Researcher: The target is a CENP-V/GFA domain-containing protein from leotiomyceta.

Target sequence: MATKAGGCLCGGVRYETWGEPIDKSVCHCPWCKKLSGAVYASQIVVHKDNYRVTKGTPKYFSFEHQGGRYGNWFCETCGSTVGRDASPFPDVRVIKLGTLDNLEDINWAKPQREIYTDARVSWVPSFDYCAQVPQLTTEVGLEREGTKA

Starting minibinder: GSDFERLARRFKRRAKALYRRLKAEGNEEKERQFLQYFAFYFSILEVAYAEGNEERLRLVTSLLDKLFARFS

Structure prediction before any mutation:
């Protein structure tokens, strides 16, 4: 599968990704809004072995939440997020679509689901081609599914 | 059913058993973590199946197996 290149605004940090993504999604959670400076984030999730920094050394910021560490790799010169990781999901990397170089790669990454839609900003319409996930499931949902079997 | 329907039922059964064990241990944080992490991967699995995306199904299945091993 063809390699897709991306990087930060100033060109100081570059990456490549390849292979089938694990997920193509829009995230409405508050963290994605804060980290992107946008009212939602558009992203692909890839296996960690399908992502490589090819130039420069991104800086890392992380925070703790409910026993998990959630990280952001960014260019210290221009601020662009060039990747994200999280200790809950150690084998994946998150790529923000706007850091891909080619419009054709961004178009290829058309999202297939929206997550945390309970936090969608009221004036942003839903994408009708996406599955809608209000929030990731709770213990109640899993127990009820298991008992109904 | 389909091979996926059997796979999905197996993952749900495994998740239910593990969740019950974590709940019995009384560690509410670990219990909450498992439900959140399972929900993330399982929702991706469901979409990959709906699309007929066999490669993504294999990738996410592997990640789910690793998740179960972590909480076992």
């Amino acid at each position: 599968m063809a390699t897709k290149a991306g990087g930060c605004l100033c060109g100081g940090v570059r990456y490549e990704t390849w292979g089938e993504p694990i997920d193509k999604s829009v995230c409405h959670c508050p963290w994605c809004k804060k980290l992107s400076g946008a009212v939602y984030a558009s992203q692909i999730v890839v296996h960690k072995d399908n992502y490589r920094v090819t130039k420069g050394t991104p800086k890392y910021f992380s925070f703790e939440h409910q026993g998990g560490r959630y990280g952001n790799w960014f260019c210290e010169t221009c601020g662009s997020t060039v990747g994200r990781d999280a200790s809950p999901f150690p084998d994946v990397r998150v790529i923000k679509l706007g850091t891909l170089d080619n419009l054709e790669d961004i178009n290829w990454a058309k999202p297939q689901r929206e997550i945390y839609t309970d936090a969608r900003v009221s004036w942003v319409p839903s994408f009708d081609y996406c599955a809608q996930v209000p929030q990731l499931t709770t213990e109640v949902g899993l127990e009820r599914e298991g008992t109904k079997a | 059913g389909s091979d996926f329907e059997r796979l999905a039922r197996r993952f749900k059964r495994r998740a239910k058993a593990l969740y019950r064990r974590l709940k019995a241990e009384g560690n509410e944080e670990k219990e909450r973590q498992f439900l959140q992490y399972f929900a993330f991967y399982f929702s991706i699995l469901e979409v990959a199946y709906a699309e007929g995306n066999e490669e993504r199904l294999r990738l996410v299945t592997s990640l789910l197996d690793k998740l179960f091993a972590r909480f076992s």

Modeller: No binder here has been made or tested, so all structures and binding outcomes are predictions.

Researcher: The first mutant has valine in place of Ala39, phenylalanine in place of Tyr41, and alanine in place of both Val47 and Glu55. On the target, the original residues respectively touch Leu136, touch Phe89, graze the Arg113 area and lie against the like-charged Glu20. True or false: it is predicted to bind less tightly than our baseline, the starting design.

Modeller: True, so the baseline stays. The binder shifts, with Val39 meeting target Thr137, Phe41 still on target Phe89, and neither alanine making steady contact. The bulkier valine may nudge helix 2, but no substitution is isolated.

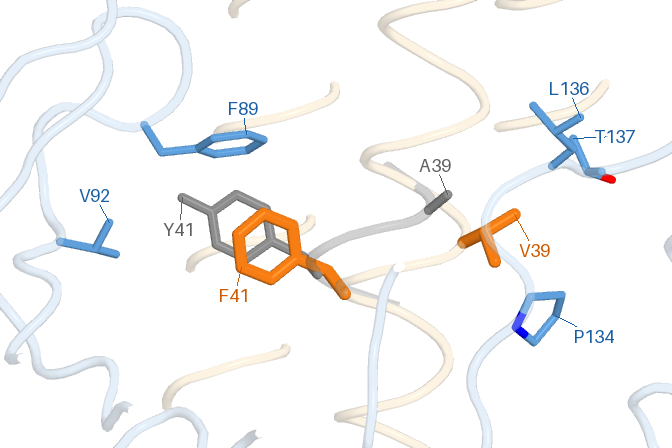
Valine in place of Ala39 and phenylalanine in place of Tyr41 near target Phe89, Leu136 and Thr137, with old side chains gray, new ones orange and target residues blue. Each close-up shows one of several predicted models, with close polar atoms joined by dashes; the text counts only contacts that most of the models share.

Researcher: In helix 2, take threonine in place of Ser43, which hydrogen-bonds to target Arg113, and asparagine in place of Val47, which only grazes that area. Assuming this mutant were built, would it beat the baseline?

Modeller: Most likely, yes, and it becomes the baseline. Thr43 keeps the hydrogen bond, Asn47 rests against target Arg113, and binder Phe42 gains contact with target Val140. A polar amide plausibly suits the arginine's surroundings, while threonine adds a methyl without giving up the hydroxyl. Either could be responsible.

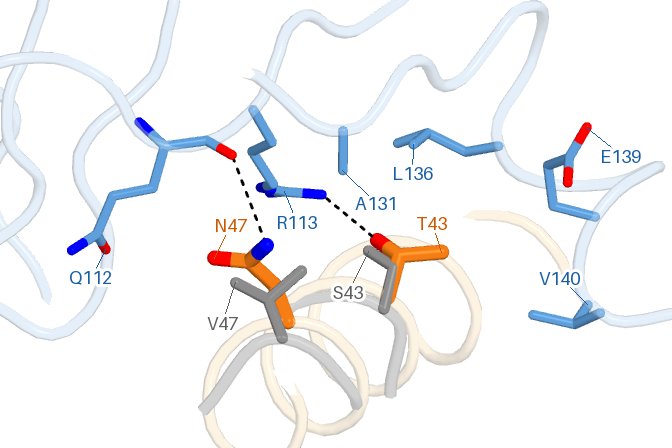
Threonine in place of Ser43 and asparagine in place of Val47, near target Gln112, Arg113 and Leu136.

Researcher: Binder Ala15 and Phe38 both touch target Leu142, and Phe38 also reaches target Val140. With leucine in place of Ala15 and valine in place of Phe38, does the binder hold on as well as before?

Modeller: No, it is predicted to hold on less well. Leu15 still meets target Leu142, but Val38 has no steady contact. Valine is probably too short to cover the nonpolar patch the ring reaches.

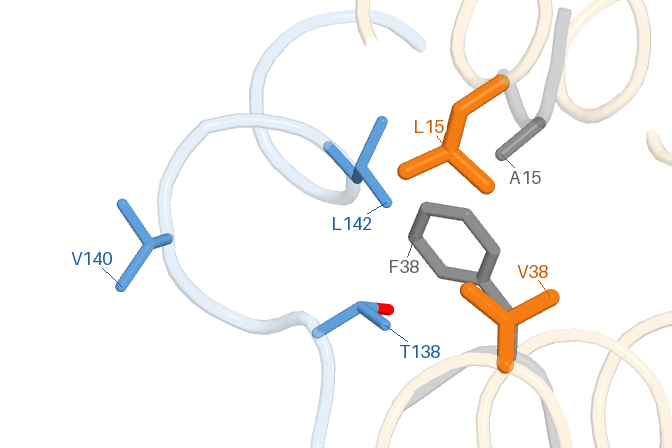
Leucine in place of Ala15 and valine in place of Phe38, near target Val140 and Leu142.

Researcher: Binder Arg56, in helix 3, sits near the target's like-charged Lys24. It forms a salt bridge with target Glu20, leans on Ile22, and hydrogen-bonds to Gln112 and the Pro21 backbone. Were the binder to carry tyrosine in place of Arg56, how would it fare?

Modeller: Likely far worse than the baseline. No reliable bound arrangement emerges. Tyrosine lacks arginine's charge and multiple hydrogen-bond donors, so it presumably cannot sustain that network.

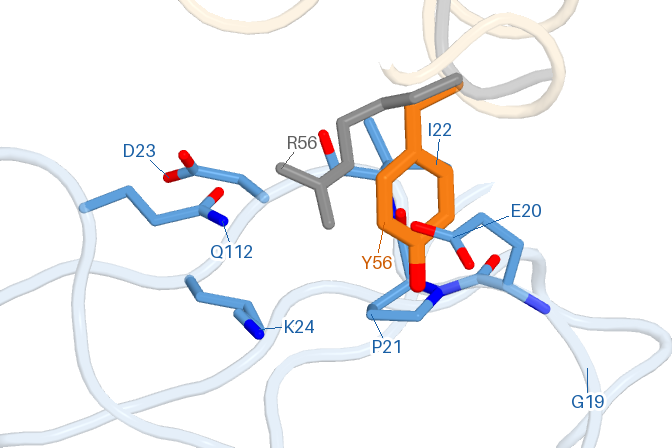
Tyrosine in place of Arg56, overlaid on the earlier pose near target Glu20, Pro21, Ile22 and Gln112.

Researcher: Binder Glu51, at the end of helix 2, rests against target Gln112. Verdict on glutamine in place of Glu51?

Modeller: Predicted to be beneficial, so this is the new baseline. Gln51 keeps the contact and adds a hydrogen bond to target Gln112. An amide can both donate and accept hydrogen bonds, which may make it the better partner.

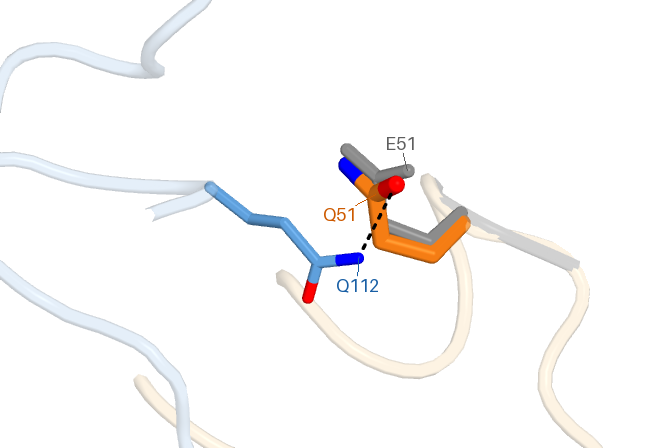
Glutamine in place of Glu51, beside target Gln112.

Researcher: Now take serine in place of Glu29, leucine in place of Phe34, isoleucine in place of Phe38 and threonine in place of Arg56. On the target, the first original grazes Gln66 and Gly67, the second grazes Leu142, the third covers Val140 and Leu142, and the fourth holds the Glu20 network. True or false: predicted binding is weaker than the baseline's.

Modeller: True, and by a wide margin. The mutant cannot be placed on the target with confidence. Losing Arg56 is the leading suspect, since replacing it alone with tyrosine does the same, though the other substitutions may contribute.

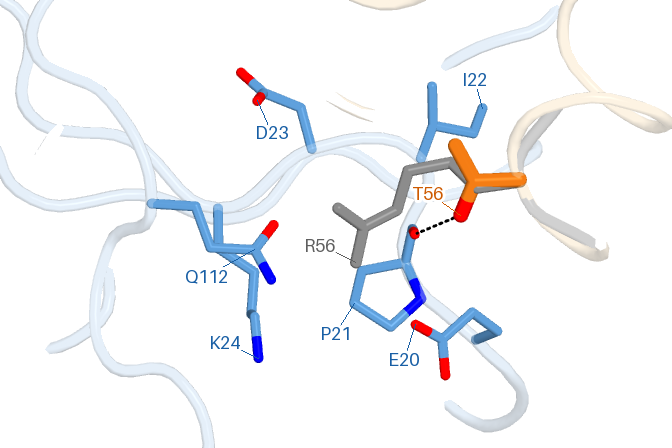
Threonine in place of Arg56, near target Glu20, Ile22 and Gln112.

Researcher: Consider arginine in place of Lys23, asparagine in place of both Gln36 and Glu55, and tyrosine in place of Leu59. Lys23 has no steady contact, Gln36 hydrogen-bonds to target Gln66, Glu55 lies against target Glu20, and Leu59 skims it. If built, would this mutant beat the baseline?

Modeller: Probably not; it would fall far short. Asn36 keeps the bond, Asn55 loses contact, and Tyr59 meets target Ile22 and hydrogen-bonds to target His47. Arg23 lies against target Arg144, so repulsion between positive charges is one possible cause.

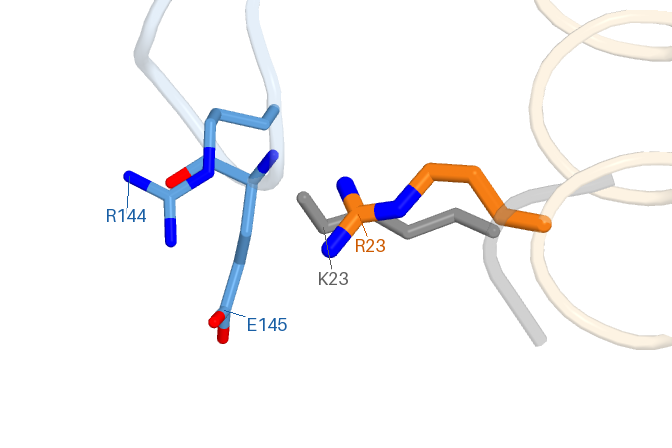
Arginine in place of Lys23, near target Arg144 and Glu145.

Researcher: Suppose we put methionine in place of both Lys12 and Tyr19, isoleucine in place of Leu63 and alanine in place of Arg70. On the target, the originals respectively skim Val140 and Leu142, touch Leu142 and Glu143, touch Ile22 and Asp91, and hydrogen-bond to the Pro88 backbone. How would that binder fare?

Modeller: Likely far worse than the baseline. Met12 touches target Leu142, Met19 moves to target Arg144, Ile63 keeps only target Ile22, and Ala70 loses contact. Binder Glu31 gains a salt bridge with target Arg144, but the scattered losses seem to outweigh the gains.

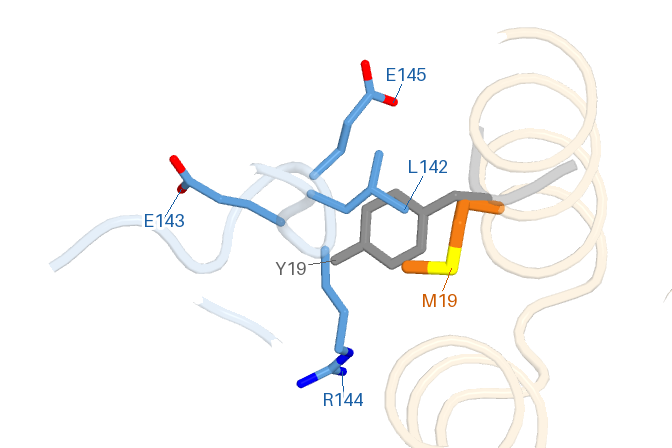
Methionine in place of Tyr19, near target Leu142, Glu143 and Arg144.

Researcher: Binder Arg32, in helix 2, only brushes target Gln66. Verdict on lysine in place of Arg32?

Modeller: Neutral in the prediction, so the baseline stays. Lysine brushes the same residue with the same charge, probably leaving the target little to distinguish.

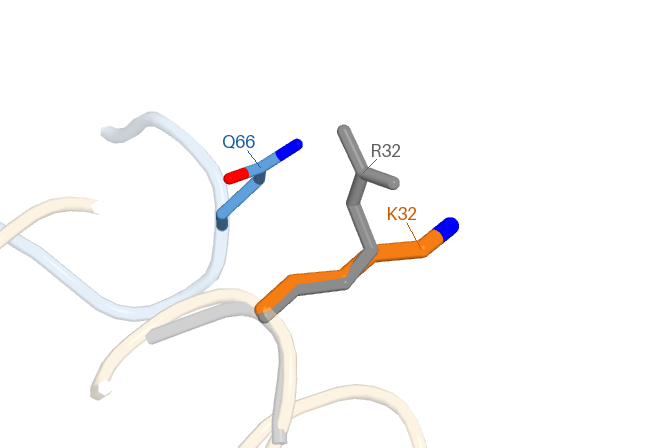
Lysine in place of Arg32, beside target Gln66.

Researcher: Helix 2 now gets phenylalanine in place of Glu29, leucine in place of Phe34, methionine in place of Leu35 and tryptophan in place of Phe38. Glu29 grazes target Gln66 and Gly67, and Phe34 grazes target Leu142. Leu35 touches target Thr137, Leu142 and Glu143, and Phe38 covers target Val140 and Leu142. True or false: this mutant is expected to bind less tightly.

Modeller: True, much less tightly in the model. Phe29 meets target Gly67, Leu34 loses contact, and Met35 and Trp38 both touch target Leu142, with Trp38 also bonding to the target's Val140 backbone. However, binder Tyr19 loses its packing and binder Gln33 its hydrogen bond. Reshaping this cluster may dislodge its neighbours.

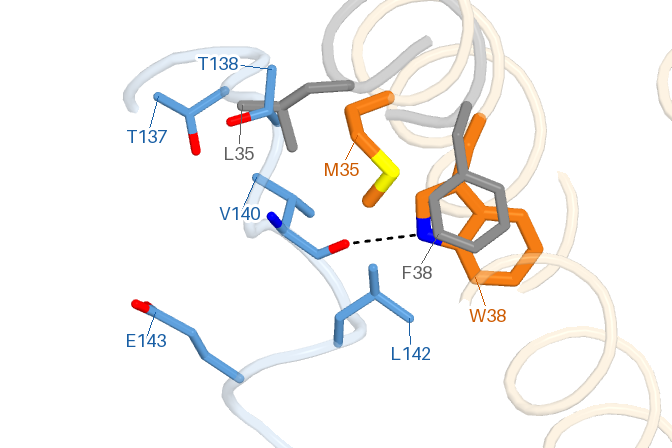
Methionine in place of Leu35 and tryptophan in place of Phe38, near target Thr137, Val140 and Leu142.

Researcher: Midway along helix 2, Phe40 touches target Phe89 and Leu136, and Ile44 touches target Ile22 and Asp23. Assuming a mutant with aspartate in place of both Phe40 and Ile44 were built, would it beat the baseline?

Modeller: Probably not; it would fall far short, with no trustworthy docked position. Burying two negative charges against largely nonpolar surface is likely costly, and target Asp23 may add repulsion.

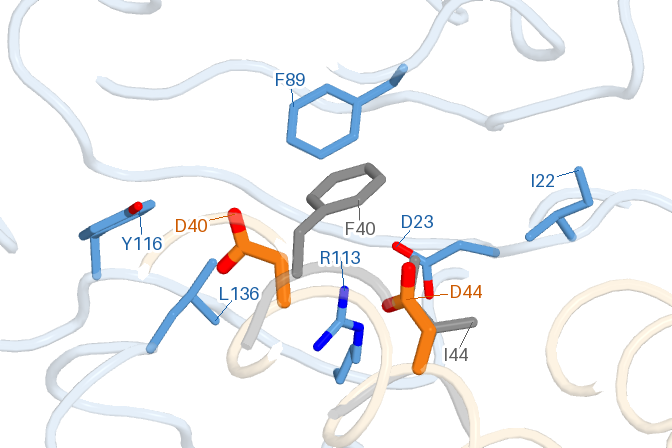
Aspartate in place of Phe40 and Ile44, overlaid on the earlier pose near target Ile22, Asp23, Phe89 and Leu136.

Researcher: Binder Gln36 hydrogen-bonds to target Gln66. With glutamate in place of Gln36, does the binder still hold on as well?

Modeller: Yes, just as well by prediction, and the baseline is unchanged. Glu36 only skims target His65, Gln66, Tyr70 and Thr137, which suggests the original hydrogen bond contributes little.

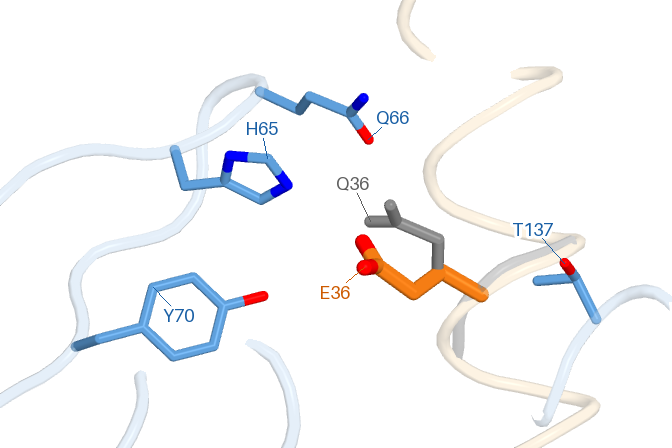
Glutamate in place of Gln36, near target His65, Gln66, Tyr70 and Thr137.

Researcher: Binder Phe40 lies against target Phe89 and Leu136, while Val60 in helix 3 hardly reaches target Ile22. Were the binder to carry tryptophan in place of Phe40 and isoleucine in place of Val60, how would it fare?

Modeller: Likely worse than the baseline. Trp40 keeps both partners and adds target Val45, and Ile60 remains marginal. Binder Leu35 and Ala39 lose contact with target Glu143 and Val140 respectively, so the larger ring may disturb how helix 2 sits, though its effect is not isolated.

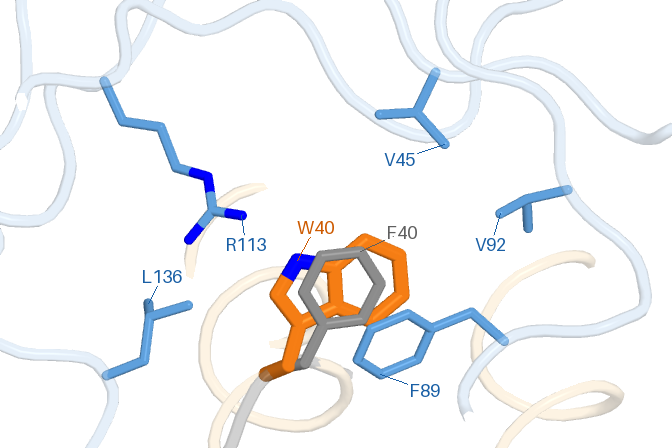
Tryptophan in place of Phe40, near target Val45, Phe89 and Leu136.

Researcher: Verdict on glutamine in place of Ile44, which sits against target Ile22 and Asp23?

Modeller: Predicted to be highly detrimental, leaving no convincing bound structure. As the only substitution, it suggests that this spot needs nonpolar packing that a flexible, polar amide cannot supply.

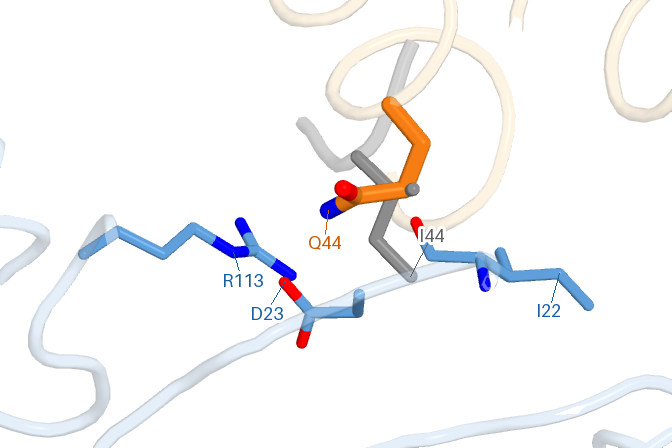
Glutamine in place of Ile44, near target Ile22, Asp23 and Arg113.

Researcher: Take valine in place of Tyr19, aspartate in place of Asn47, lysine in place of Leu59 and glutamate in place of Lys66. On the target, the originals respectively touch Leu142 and Glu143, touch Arg113, skim Glu20, and form a salt bridge with Asp91. True or false: predicted binding is weaker than the baseline's.

Modeller: True. Val19 makes only glancing contact, while Lys59 bonds to the target's Glu20 backbone. Asp47 still touches target Arg113 but sits near target Asp23, and Glu66 faces target Asp91. Those two pairings of negative charges plausibly hurt, as may the lost tyrosine packing.

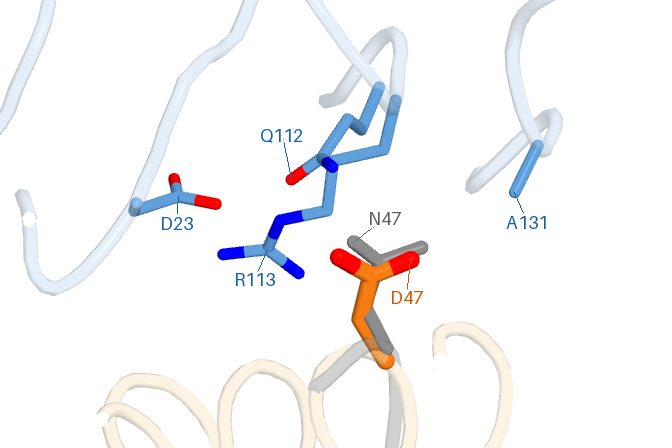
Aspartate in place of Asn47, near target Asp23 and Arg113.

Researcher: Lysine in place of Arg32 and glutamate in place of Gln36 now join tyrosine in place of Phe42 and valine in place of Tyr49, all in helix 2. Arg32 brushes target Gln66, Gln36 bonds to it, Phe42 touches target Val140, and Tyr49 has no steady contact. If built, would this mutant beat the baseline?

Modeller: Most likely, yes, and all four substitutions carry forward. Glu36 now hydrogen-bonds to target His65 and Gln66, while the other three positions keep their roles. Binder Arg56 gains a bond to the backbone of target Ile22, and binder Leu59 settles against that residue. Lys32 and Glu36 are each neutral alone, so the gain may come from the other two or from the combination; the contacts do not settle which.

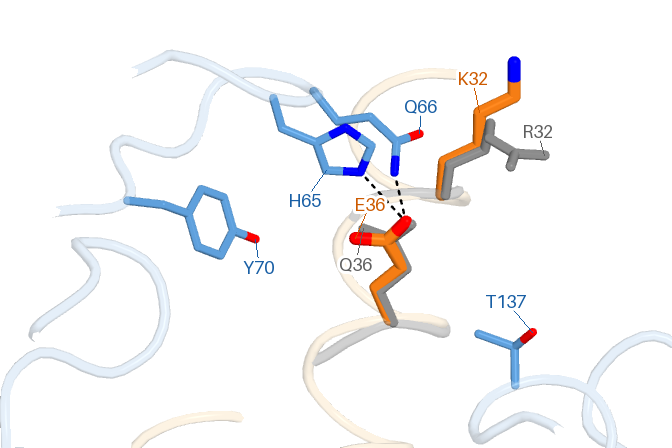
Glutamate in place of Gln36 and lysine in place of Arg32, near target His65 and Gln66.

Researcher: Consider tyrosine in place of Lys12, arginine in place of Glu29, leucine in place of Ile44 and serine in place of Gln51. On the target, the originals respectively bond to the Val140 backbone, graze Gln66 and Gly67, touch Ile22 and Asp23, and bond to Gln112. Does this mutant hold on as well as the baseline?

Modeller: No, it is expected to hold on less well. Tyr12 bonds to the target backbone at Val140 and Gly141 and adds packing, but Arg29 and Ser51 make no steady contact, and Leu44 trades target Ile22 for Arg113. The losses at binder positions 44 and 51 may outweigh the gains in helix 1.

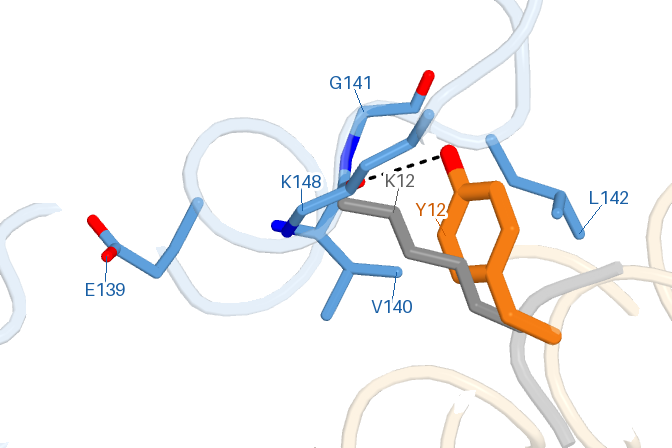
Tyrosine in place of Lys12, near target Val140, Gly141, Leu142 and Lys148.

Researcher: Take asparagine in place of Lys23, histidine in place of Glu29, glutamate in place of Tyr37 and lysine in place of Arg70. On the target, the originals respectively skim Glu145, graze Gln66 and Gly67, cover Pro88 and Phe89, and bond to the Pro88 backbone. How would this binder fare?

Modeller: Likely worse than the baseline. Asn23 bonds to the target's Glu145 backbone and His29 meets target Gly67, but Glu37 keeps only target Pro88, and Lys70 loses contact. A looser fit on the target's Pro88 and Phe89 loop is a plausible cause.

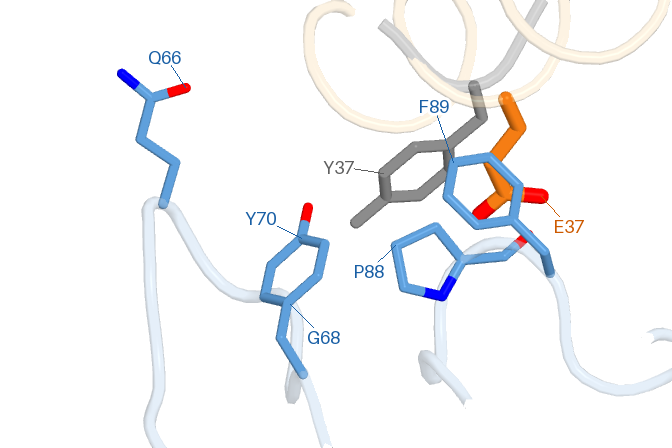
Glutamate in place of Tyr37, near target Tyr70, Pro88 and Phe89.

Researcher: Which design is best overall?

Modeller: The current baseline, which is predicted to bind far better than the start. Its substitutions, all in helix 2, give it Lys32, Glu36, Tyr42, Thr43, Asn47, Val49 and Gln51.

Final sequence: GSDFERLARRFKRRAKALYRRLKAEGNEEKEKQFLEYFAFYYTILENAVAQGNEERLRLVTSLLDKLFARFS

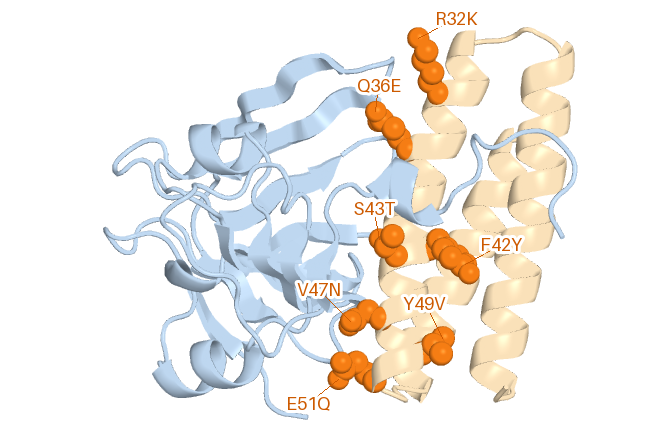
The final complex, with the target pale blue, the binder pale orange and side chains that differ from the start as orange spheres.

Researcher: What does this target want from a binder?

Modeller: The predictions favor a nonpolar centre on helix 2, with aromatic rings at binder positions 37, 40 and 41 against target Phe89, and isoleucine at 44 against target Ile22. The target's Val140 and Leu142 patch is covered by binder Tyr19, Leu35, Phe38 and Tyr42.

Around that centre they favor matched polar groups, above all binder Arg56 at target Glu20. Glutamine at binder position 51 suits target Gln112, and the uncharged pair Thr43 and Asn47 suits target Arg113. Less directly, they support keeping binder Lys66 beside target Asp91 and binder Arg70 on the target's Pro88 backbone.

They disfavor replacing Arg56 or making position 44 polar. Judging from combined substitutions, they also disfavor acids at binder positions 37 and 40, resizing Phe38 or Phe40, and introducing like charges beside target Asp23, Asp91 or Arg144.